Client: The target is a glutaredoxin family protein from Cyanophyceae.

Target sequence: MKQIIFYTKPGCHLCEGLAEKLAQVTQVEFQLEMRDITTNPQWFTRYQYEIPVLCLLENGQEKELPRFPPRMAVAKLEEKLAGYLA

Starting nanobody: QVQLVESGGGLVQAGGSLRLSCVVSGSISRRAVMGWYRQAPGKQRELVAAIASDGETAYVDSVKGRFTISKDNAKKTVYLQMNSLKPEDTADYFCNLYIGREGYLDVWGQGTQVTVSS

Here is the predicted structure of the unmutated complex.
């Protein structure tokens, strides 16, 4: 099963929206690991101005996925994820 | 061109305090994250504290509650207030300015030595 890392922080509106959509995904199987960047200064330094960020964790390496527009429908998001995780 | 100059290191007894300063010359992007790293002899350099342009901060667990990163925008200075110092805090401390993405920039100061005696 593919693993996705979700870099986020409390109070990030775009992050909340993406999390809600990801919770509705049923047609693609993956594990989601939420990472609050405020708890780790390395994540904070890298992602403070980039969140929300999704990375595919594969072979011990993180590969950043392309950004999802905030208004993308869940069905389209599922389609994109199926492609990225293939 | 951006340059960073650290100062404030020295010898201090365990339990004591020091304040490190990092003066920035040049322009600071609103997308910059500044931080303090440290490197003890024979160890890898580690990030201990970071501060974003809006003042939001993050710390490693080993320094939470003892160290405070702050900034003074008028003086273009980032500070690390170090309290309750322990011998394991002994290291060279480096200021860093980081901008990921476009304009990728990763600037380091020369470092300032902190020695904590038991």
């Amino acid at each position: 099963m593919k693993q996705i890392i979700f870099y986020t922080k409390p109070g990030c509106h775009l992050c909340e929206g993406l999390a809600e959509k990801l919770a509705q995904v049923t047609q693609v199987e993956f594990q989601l690991e939420m990472r609050d960047i405020t708890t780790n200064p390395q994540w904070f330094t890298r992602y403070q101005y980039e969140i929300p960020v999704l990375c595919l964790l594969e072979n011990g390496q993180e590969k950043e996925l392309p950004r999802f527009p905030p208004r993308m429908a869940v069905a389209k998001l599922e389609e994109k994820l199926a492609g990225y995780l293939a | 061109q951006v340059q960073l100059v650290e100062s404030g290191g020295g010898l201090v007894q365990a339990g004591g305090s020091l304040r490190l300063s990092c003066v920035v010359s040049g322009s600071i992007s609103r997308r910059a994250v500044m931080g303090w790293y440290r490197q003890a002899p024979g160890k890898q350099r580690e990030l201990v504290a970071a501060i974003a342009s809006d003042g939001e901060t993050a710390y490693v667990d080993s320094v939470k509650g003892r160290f405070t990163i702050s900034k003074d925008n008028a003086k273009k200075t980032v500070y690390l207030q170090m309290n309750s110092l322990k011998p394991e805090d002994t290291a060279d401390y480096f200021c860093n300015l980081y901008i990921g993405r476009e304009g990728y920039l990763d600037v380091w100061g020369q470092g300032t030595q902190v020695t904590v005696s038991s």

Consultant: The structures and binding outcomes here are all computer predictions, not measurements.

Client: What do R30S and G100R do, numbering sequentially along each chain?

Consultant: The nanobody's Arg30, in CDR1, only grazes target Tyr49, and Gly100, in CDR3, has no lasting contact. This mutant comes out ahead in the prediction and becomes the current lead. Ser30 still grazes Tyr49, while Arg100 packs against target Arg46 and Glu50 and forms a salt bridge with Glu64. That bridge may outweigh repulsion from Arg46, though the two substitutions are not separated.

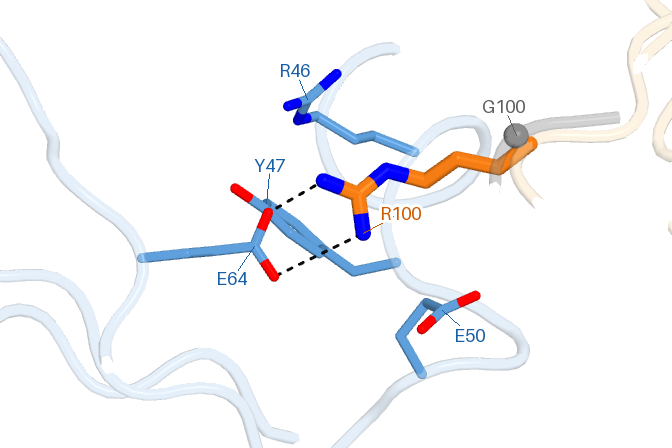
G100R near target Arg46, Tyr47, Glu50 and Glu64, with the old side chain gray, the new one orange and target residues blue. Dashes in these pictures mark polar contacts in a single prediction; the discussion ignores those that don't recur across predictions.

Client: What about A50L in CDR2?

Consultant: Ala50 rests against target Phe44. The predicted loss is large, and no reliable binding pose emerges. Leucine is also hydrophobic, so the likely problem is too little room beside the ring.

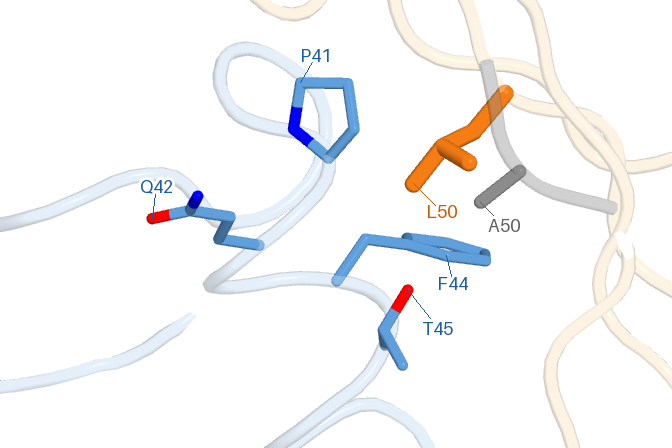
A50L with target Pro41, Gln42, Phe44 and Thr45.

Client: How does I99V fare?

Consultant: Ile99, in CDR3, makes no persistent contact with the target. The mutant is more likely to bind, by the model, and becomes the current lead. Val99 makes none either, so contacts don't explain the gain.

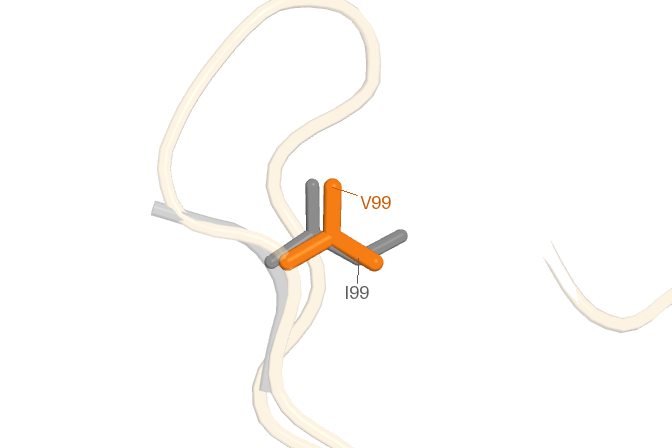
I99V, with no target residue close enough to draw.

Client: And V33L with R100Q?

Consultant: Val33, in CDR1, sits against target Phe44, Thr45 and Tyr49, while Arg100 lies along target Arg46 and Glu50 and pairs with Glu64. The mutant falls far behind in the prediction, with no dependable pose. Leucine may crowd the aromatic patch, and neutral glutamine cannot form a salt bridge. Either could be responsible.

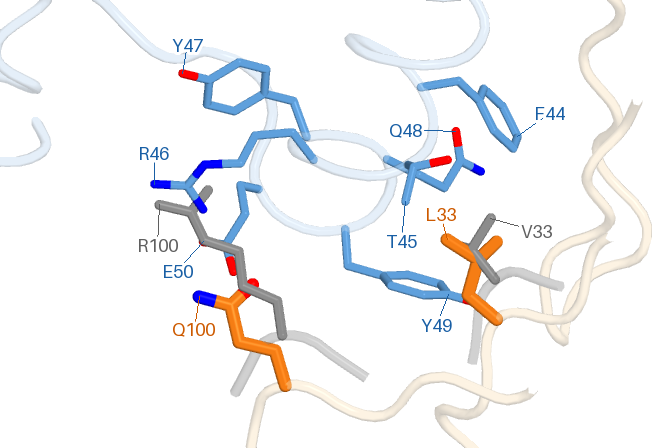
V33L and R100Q with target residues Phe44 through Glu50.

Client: What happens with S53T and Y104R?

Consultant: Ser53, in CDR2, hydrogen-bonds to target Tyr49 through both backbone and side chain. Tyr104, in CDR3, has no stable target contact. The predicted effect is positive, and the current lead now carries both substitutions. Thr53 keeps both bonds, and Arg104 forms no lasting contact. Threonine's branching might steady the loop, but the contacts don't show which substitution helps.

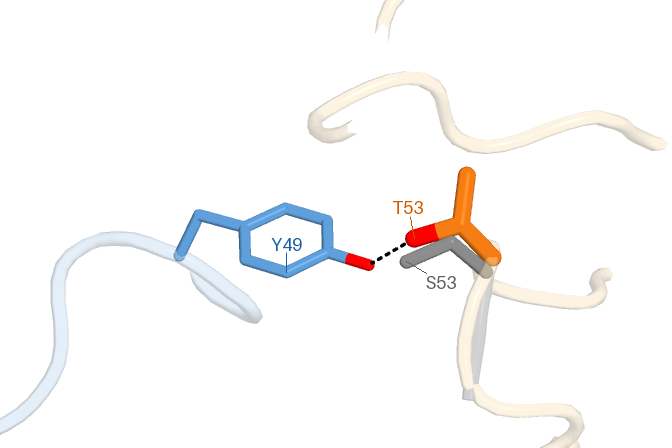
S53T beside target Tyr49.

Client: What of T53N with Y59N?

Consultant: Thr53 has those bonds to target Tyr49, and Tyr59, also in CDR2, brushes target Thr38, Thr39 and Pro41. This mutant is less likely to bind, by the model. Asn53 keeps only the backbone bond, and Asn59 brushes just Thr39 and Pro41. Asparagine's amide may be poorly placed to replace the hydroxyl at 53, though position 59 could contribute.

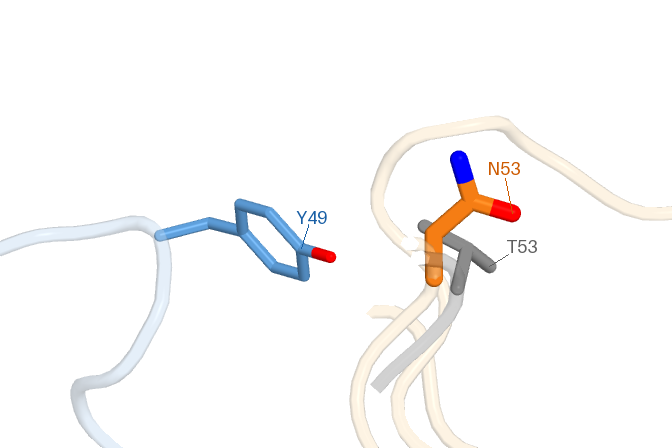
T53N beside target Tyr49.

Client: How about A52I and A58S?

Consultant: Both alanines are in CDR2. Ala52 nestles against target Phe44, Gln48 and Tyr49, and Ala58 against target Thr38, Pro41 and Phe44. The predicted effect is strongly negative, and the model finds no convincing pose. Isoleucine may be too bulky, or serine too polar for a largely hydrophobic spot.

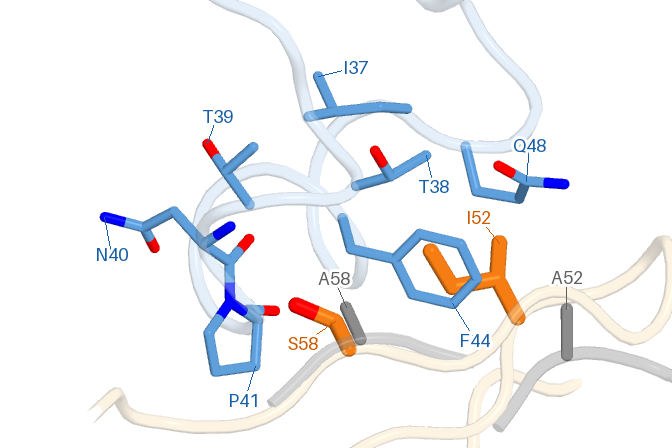
A58S and A52I overlaid on the earlier design's pose, with target Ile37 through Pro41, Phe44 and Gln48.

Client: And A52T together with R100G?

Consultant: Ala52 fits against target Phe44, Gln48 and Tyr49. In the current lead, Arg100 hydrogen-bonds to the backbone of target Arg46, besides its packing and its Glu64 bridge. The result is a large predicted loss, without a trustworthy pose. Glycine gives up that whole side chain, but the starting design had Gly100 and still docked, so crowding by Thr52 probably contributes.

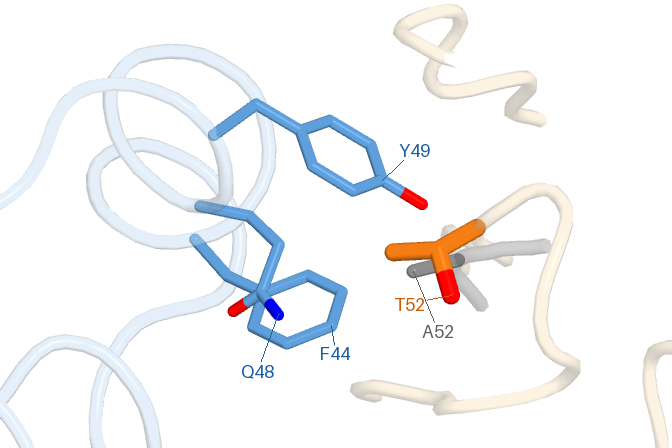
A52T with target Phe44, Gln48 and Tyr49.

Client: What do V33Y and A58Q do?

Consultant: Val33 and Ala58 both contact target Phe44, the first also meeting Thr45 and Tyr49, the second Thr38 and Pro41. This mutant is much less likely to bind, by the model, and has no settled pose. Both replacements are considerably larger, and either might hold the surfaces apart.

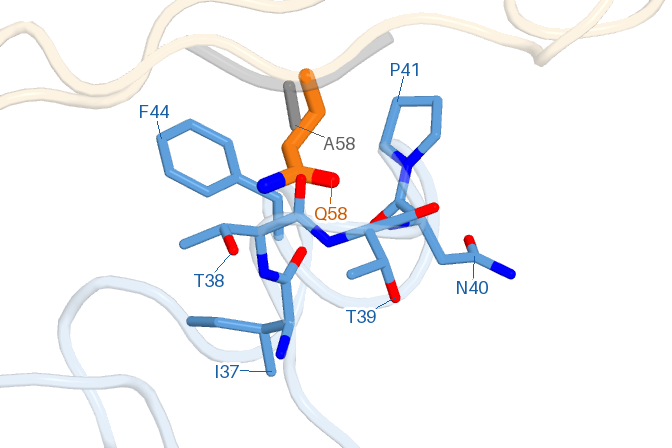
A58Q overlaid on the earlier design's pose, with target Ile37 through Pro41 and Phe44.

Client: How does D54N with R101Y compare?

Consultant: Asp54, in CDR2, skims target Gln48 and Tyr49. Arg101, in CDR3, packs against target Glu50 and forms a salt bridge with it. The mutant comes out behind in the prediction. Asn54 skims the same residues, and Tyr101 keeps the packing without the bridge. The nanobody's Ala32 gains a backbone hydrogen bond to target Tyr49, but Ala52 loses its packing on Tyr49, and Arg100 its packing on Glu50. The missing positive charge is a plausible cause, though it is not isolated.

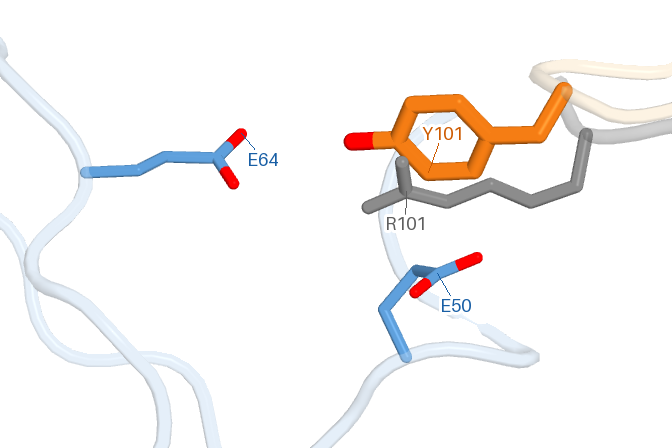
R101Y with target Glu50 and Glu64.

Client: What about S30K and I51L?

Consultant: Ser30 lightly touches target Tyr49, and Ile51, in CDR2, lightly touches target Phe44. The prediction is essentially unchanged, so the current lead stays. Lys30 and Leu51 remain just as marginal, which may explain the tolerance. The nanobody's Asp54 picks up a hydrogen bond to target Gln48, with no evident net benefit.

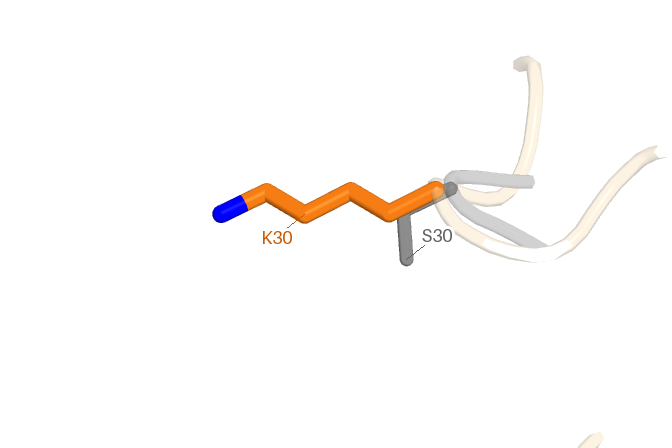
S30K, with no target residue near enough to show.

Client: And R100K by itself?

Consultant: Arg100 bridges to target Glu64, packs against Arg46 and Glu50, and bonds to the Arg46 backbone. Here there is a predicted loss. Lys100 keeps the bridge and packing and adds target Tyr47, but the backbone bond disappears, as does the packing of the nanobody's Ala58 on target Thr38. Charge alone seems insufficient: arginine's broad guanidinium group can probably serve both partners where lysine's single amine cannot.

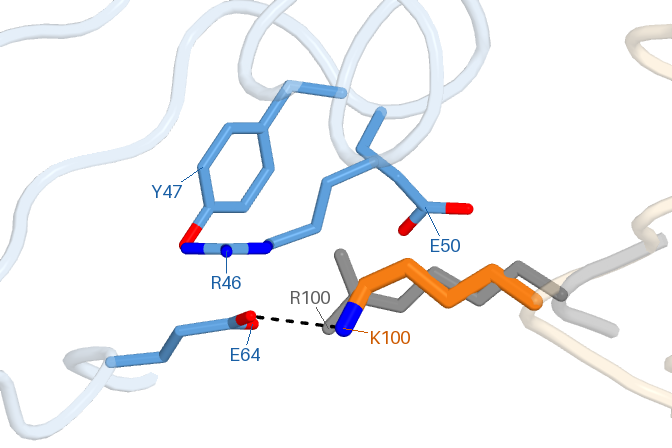
R100K with target Arg46, Tyr47, Glu50 and Glu64.

Client: What comes of T53V and Y98V?

Consultant: Thr53 hydrogen-bonds to target Tyr49, and Tyr98, in CDR3, leans on target Thr45. The mutant lands far behind in the prediction. Val53, shaped like threonine but without a hydroxyl, keeps only the backbone bond, while Val98 still reaches Thr45. Again the nanobody's Ala32 gains a backbone bond to target Tyr49, while Ala52 and Arg100 lose their packing on target Tyr49 and Glu50, respectively. Losing the hydroxyl, the ring or both may shift the fit.

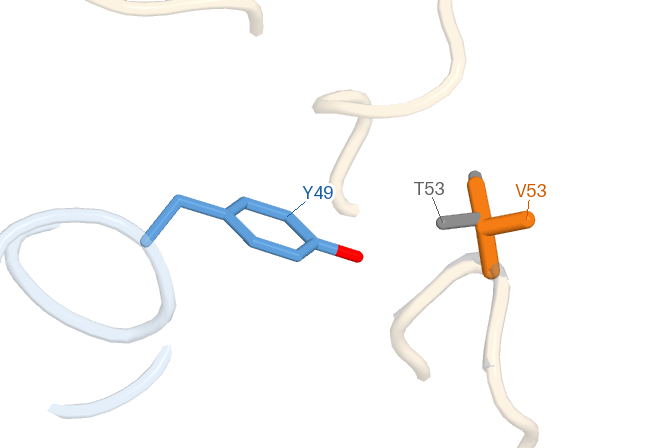
T53V beside target Tyr49.

Client: How does R101K do?

Consultant: Arg101 lies against target Glu50 and pairs with its charge. The predicted effect is neutral, and the current lead is kept. Lys101 preserves both the packing and the salt bridge, suggesting that either positive side chain serves here, unlike at position 100.

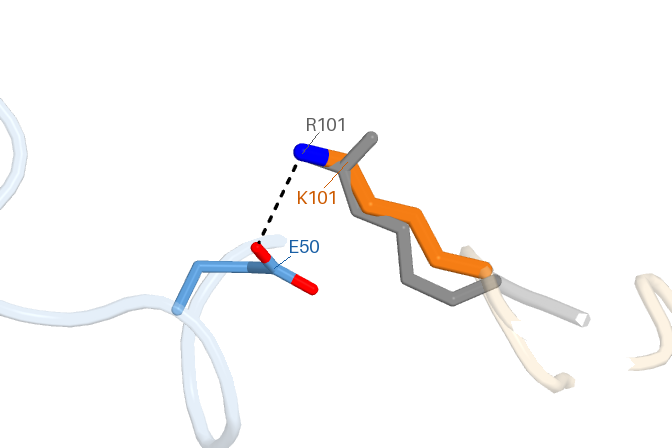
R101K beside target Glu50.

Client: And A52I combined with R101Y?

Consultant: Ala52 touches target Phe44, Gln48 and Tyr49, and Arg101 bridges to target Glu50. The predicted loss is severe, with no credible pose. Tyr101 still allowed docking when paired with Asn54, whereas every mutant enlarging Ala52 has lost its pose. That points toward crowding by isoleucine.

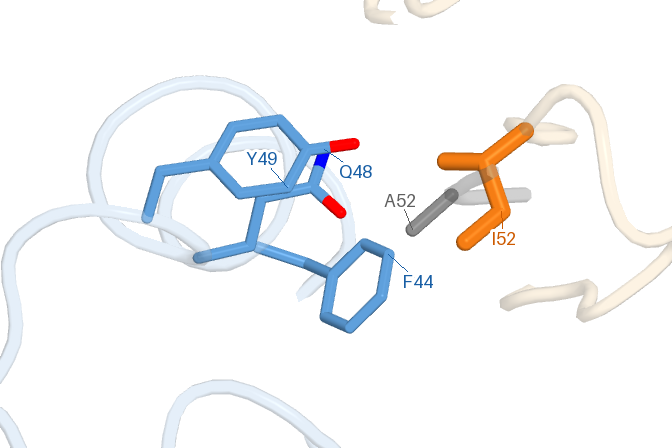
A52I with target Phe44, Gln48 and Tyr49.

Client: What about V33L with A50D?

Consultant: Val33 and Ala50 both press against target Phe44, with Val33 also meeting Thr45 and Tyr49. By the model, the mutant is far less likely to bind, and its placement is unresolved. Aspartate would bury a charge beside an aromatic ring, which is usually costly, and leucine adds bulk. Their shares can't be separated.

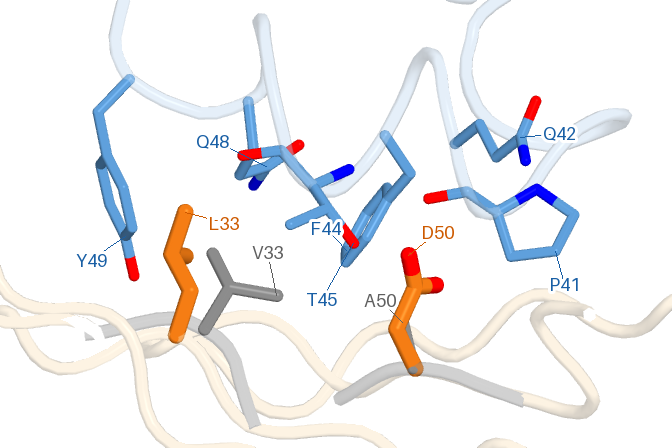
V33L and A50D overlaid on the earlier design's pose, with target Pro41, Gln42, Phe44, Thr45, Gln48 and Tyr49.

Client: How do A50N and A58P fare?

Consultant: Ala50 contacts target Phe44, and Ala58 contacts target Thr38, Pro41 and Phe44. The predicted effect is sharply negative, leaving no reliable pose. Asparagine, like leucine and aspartate, may simply be too large at 50, and proline could distort the nanobody's backbone at 58.

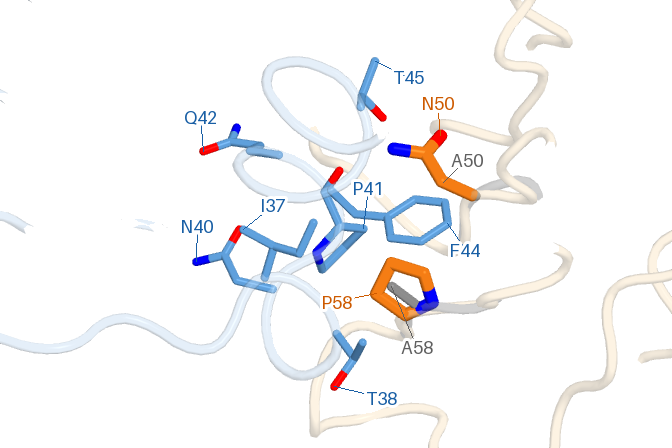
A58P and A50N overlaid on the earlier design's pose, with target Ile37, Thr38, Asn40, Pro41, Gln42, Phe44 and Thr45.

Client: And T57V with Y98F?

Consultant: Thr57, in CDR2, grazes target Thr38 and Phe44, while Tyr98 rests on target Thr45. The mutant comes out about level in the prediction, so the current lead stands. Val57 and Phe98 keep the same contacts, suggesting that neither hydroxyl matters much.

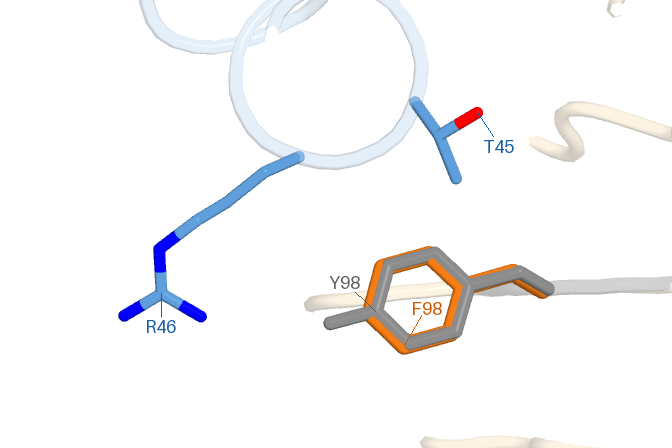
Y98F with target Thr45 and Arg46.

Client: Which design is best overall?

Consultant: The one carrying R30S, S53T, I99V, G100R and Y104R. It comes out far ahead of the start in the prediction, although the model is only moderately confident in its interface.

Final nanobody: QVQLVESGGGLVQAGGSLRLSCVVSGSISSRAVMGWYRQAPGKQRELVAAIATDGETAYVDSVKGRFTISKDNAKKTVYLQMNSLKPEDTADYFCNLYVRREGRLDVWGQGTQVTVSS

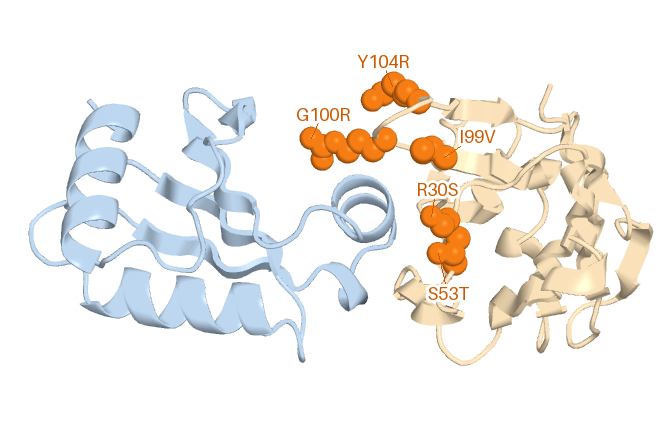
The final complex, with the target pale blue, the nanobody pale orange and side chains that differ from the start as orange spheres.

Client: So what does this target want from a binder?

Consultant: The predictions favor small hydrophobic side chains around target Phe44, namely the nanobody's Val33, Ala50, Ala52 and Ala58. Every mutant that altered one lost its pose, so avoid bulk, polarity or proline there, bearing in mind that only A50L was examined alone.

They also favor a small hydroxyl side chain at nanobody position 53, bonding to target Tyr49, and probably an aromatic ring at 98, against target Thr45. Facing target Glu64 and Glu50, CDR3 does best with arginine specifically at 100 and either arginine or lysine at 101. Avoid removing those charges.

The nanobody's Arg31 meets target Tyr49, its Glu56 pairs with target Lys9 and bonds to Gln48, and its framework residues Leu47 and Val60 cover target Pro41. These were never varied, so their preferences are unknown. Nanobody positions 30, 51 and 57 lie at the margin and appear more forgiving.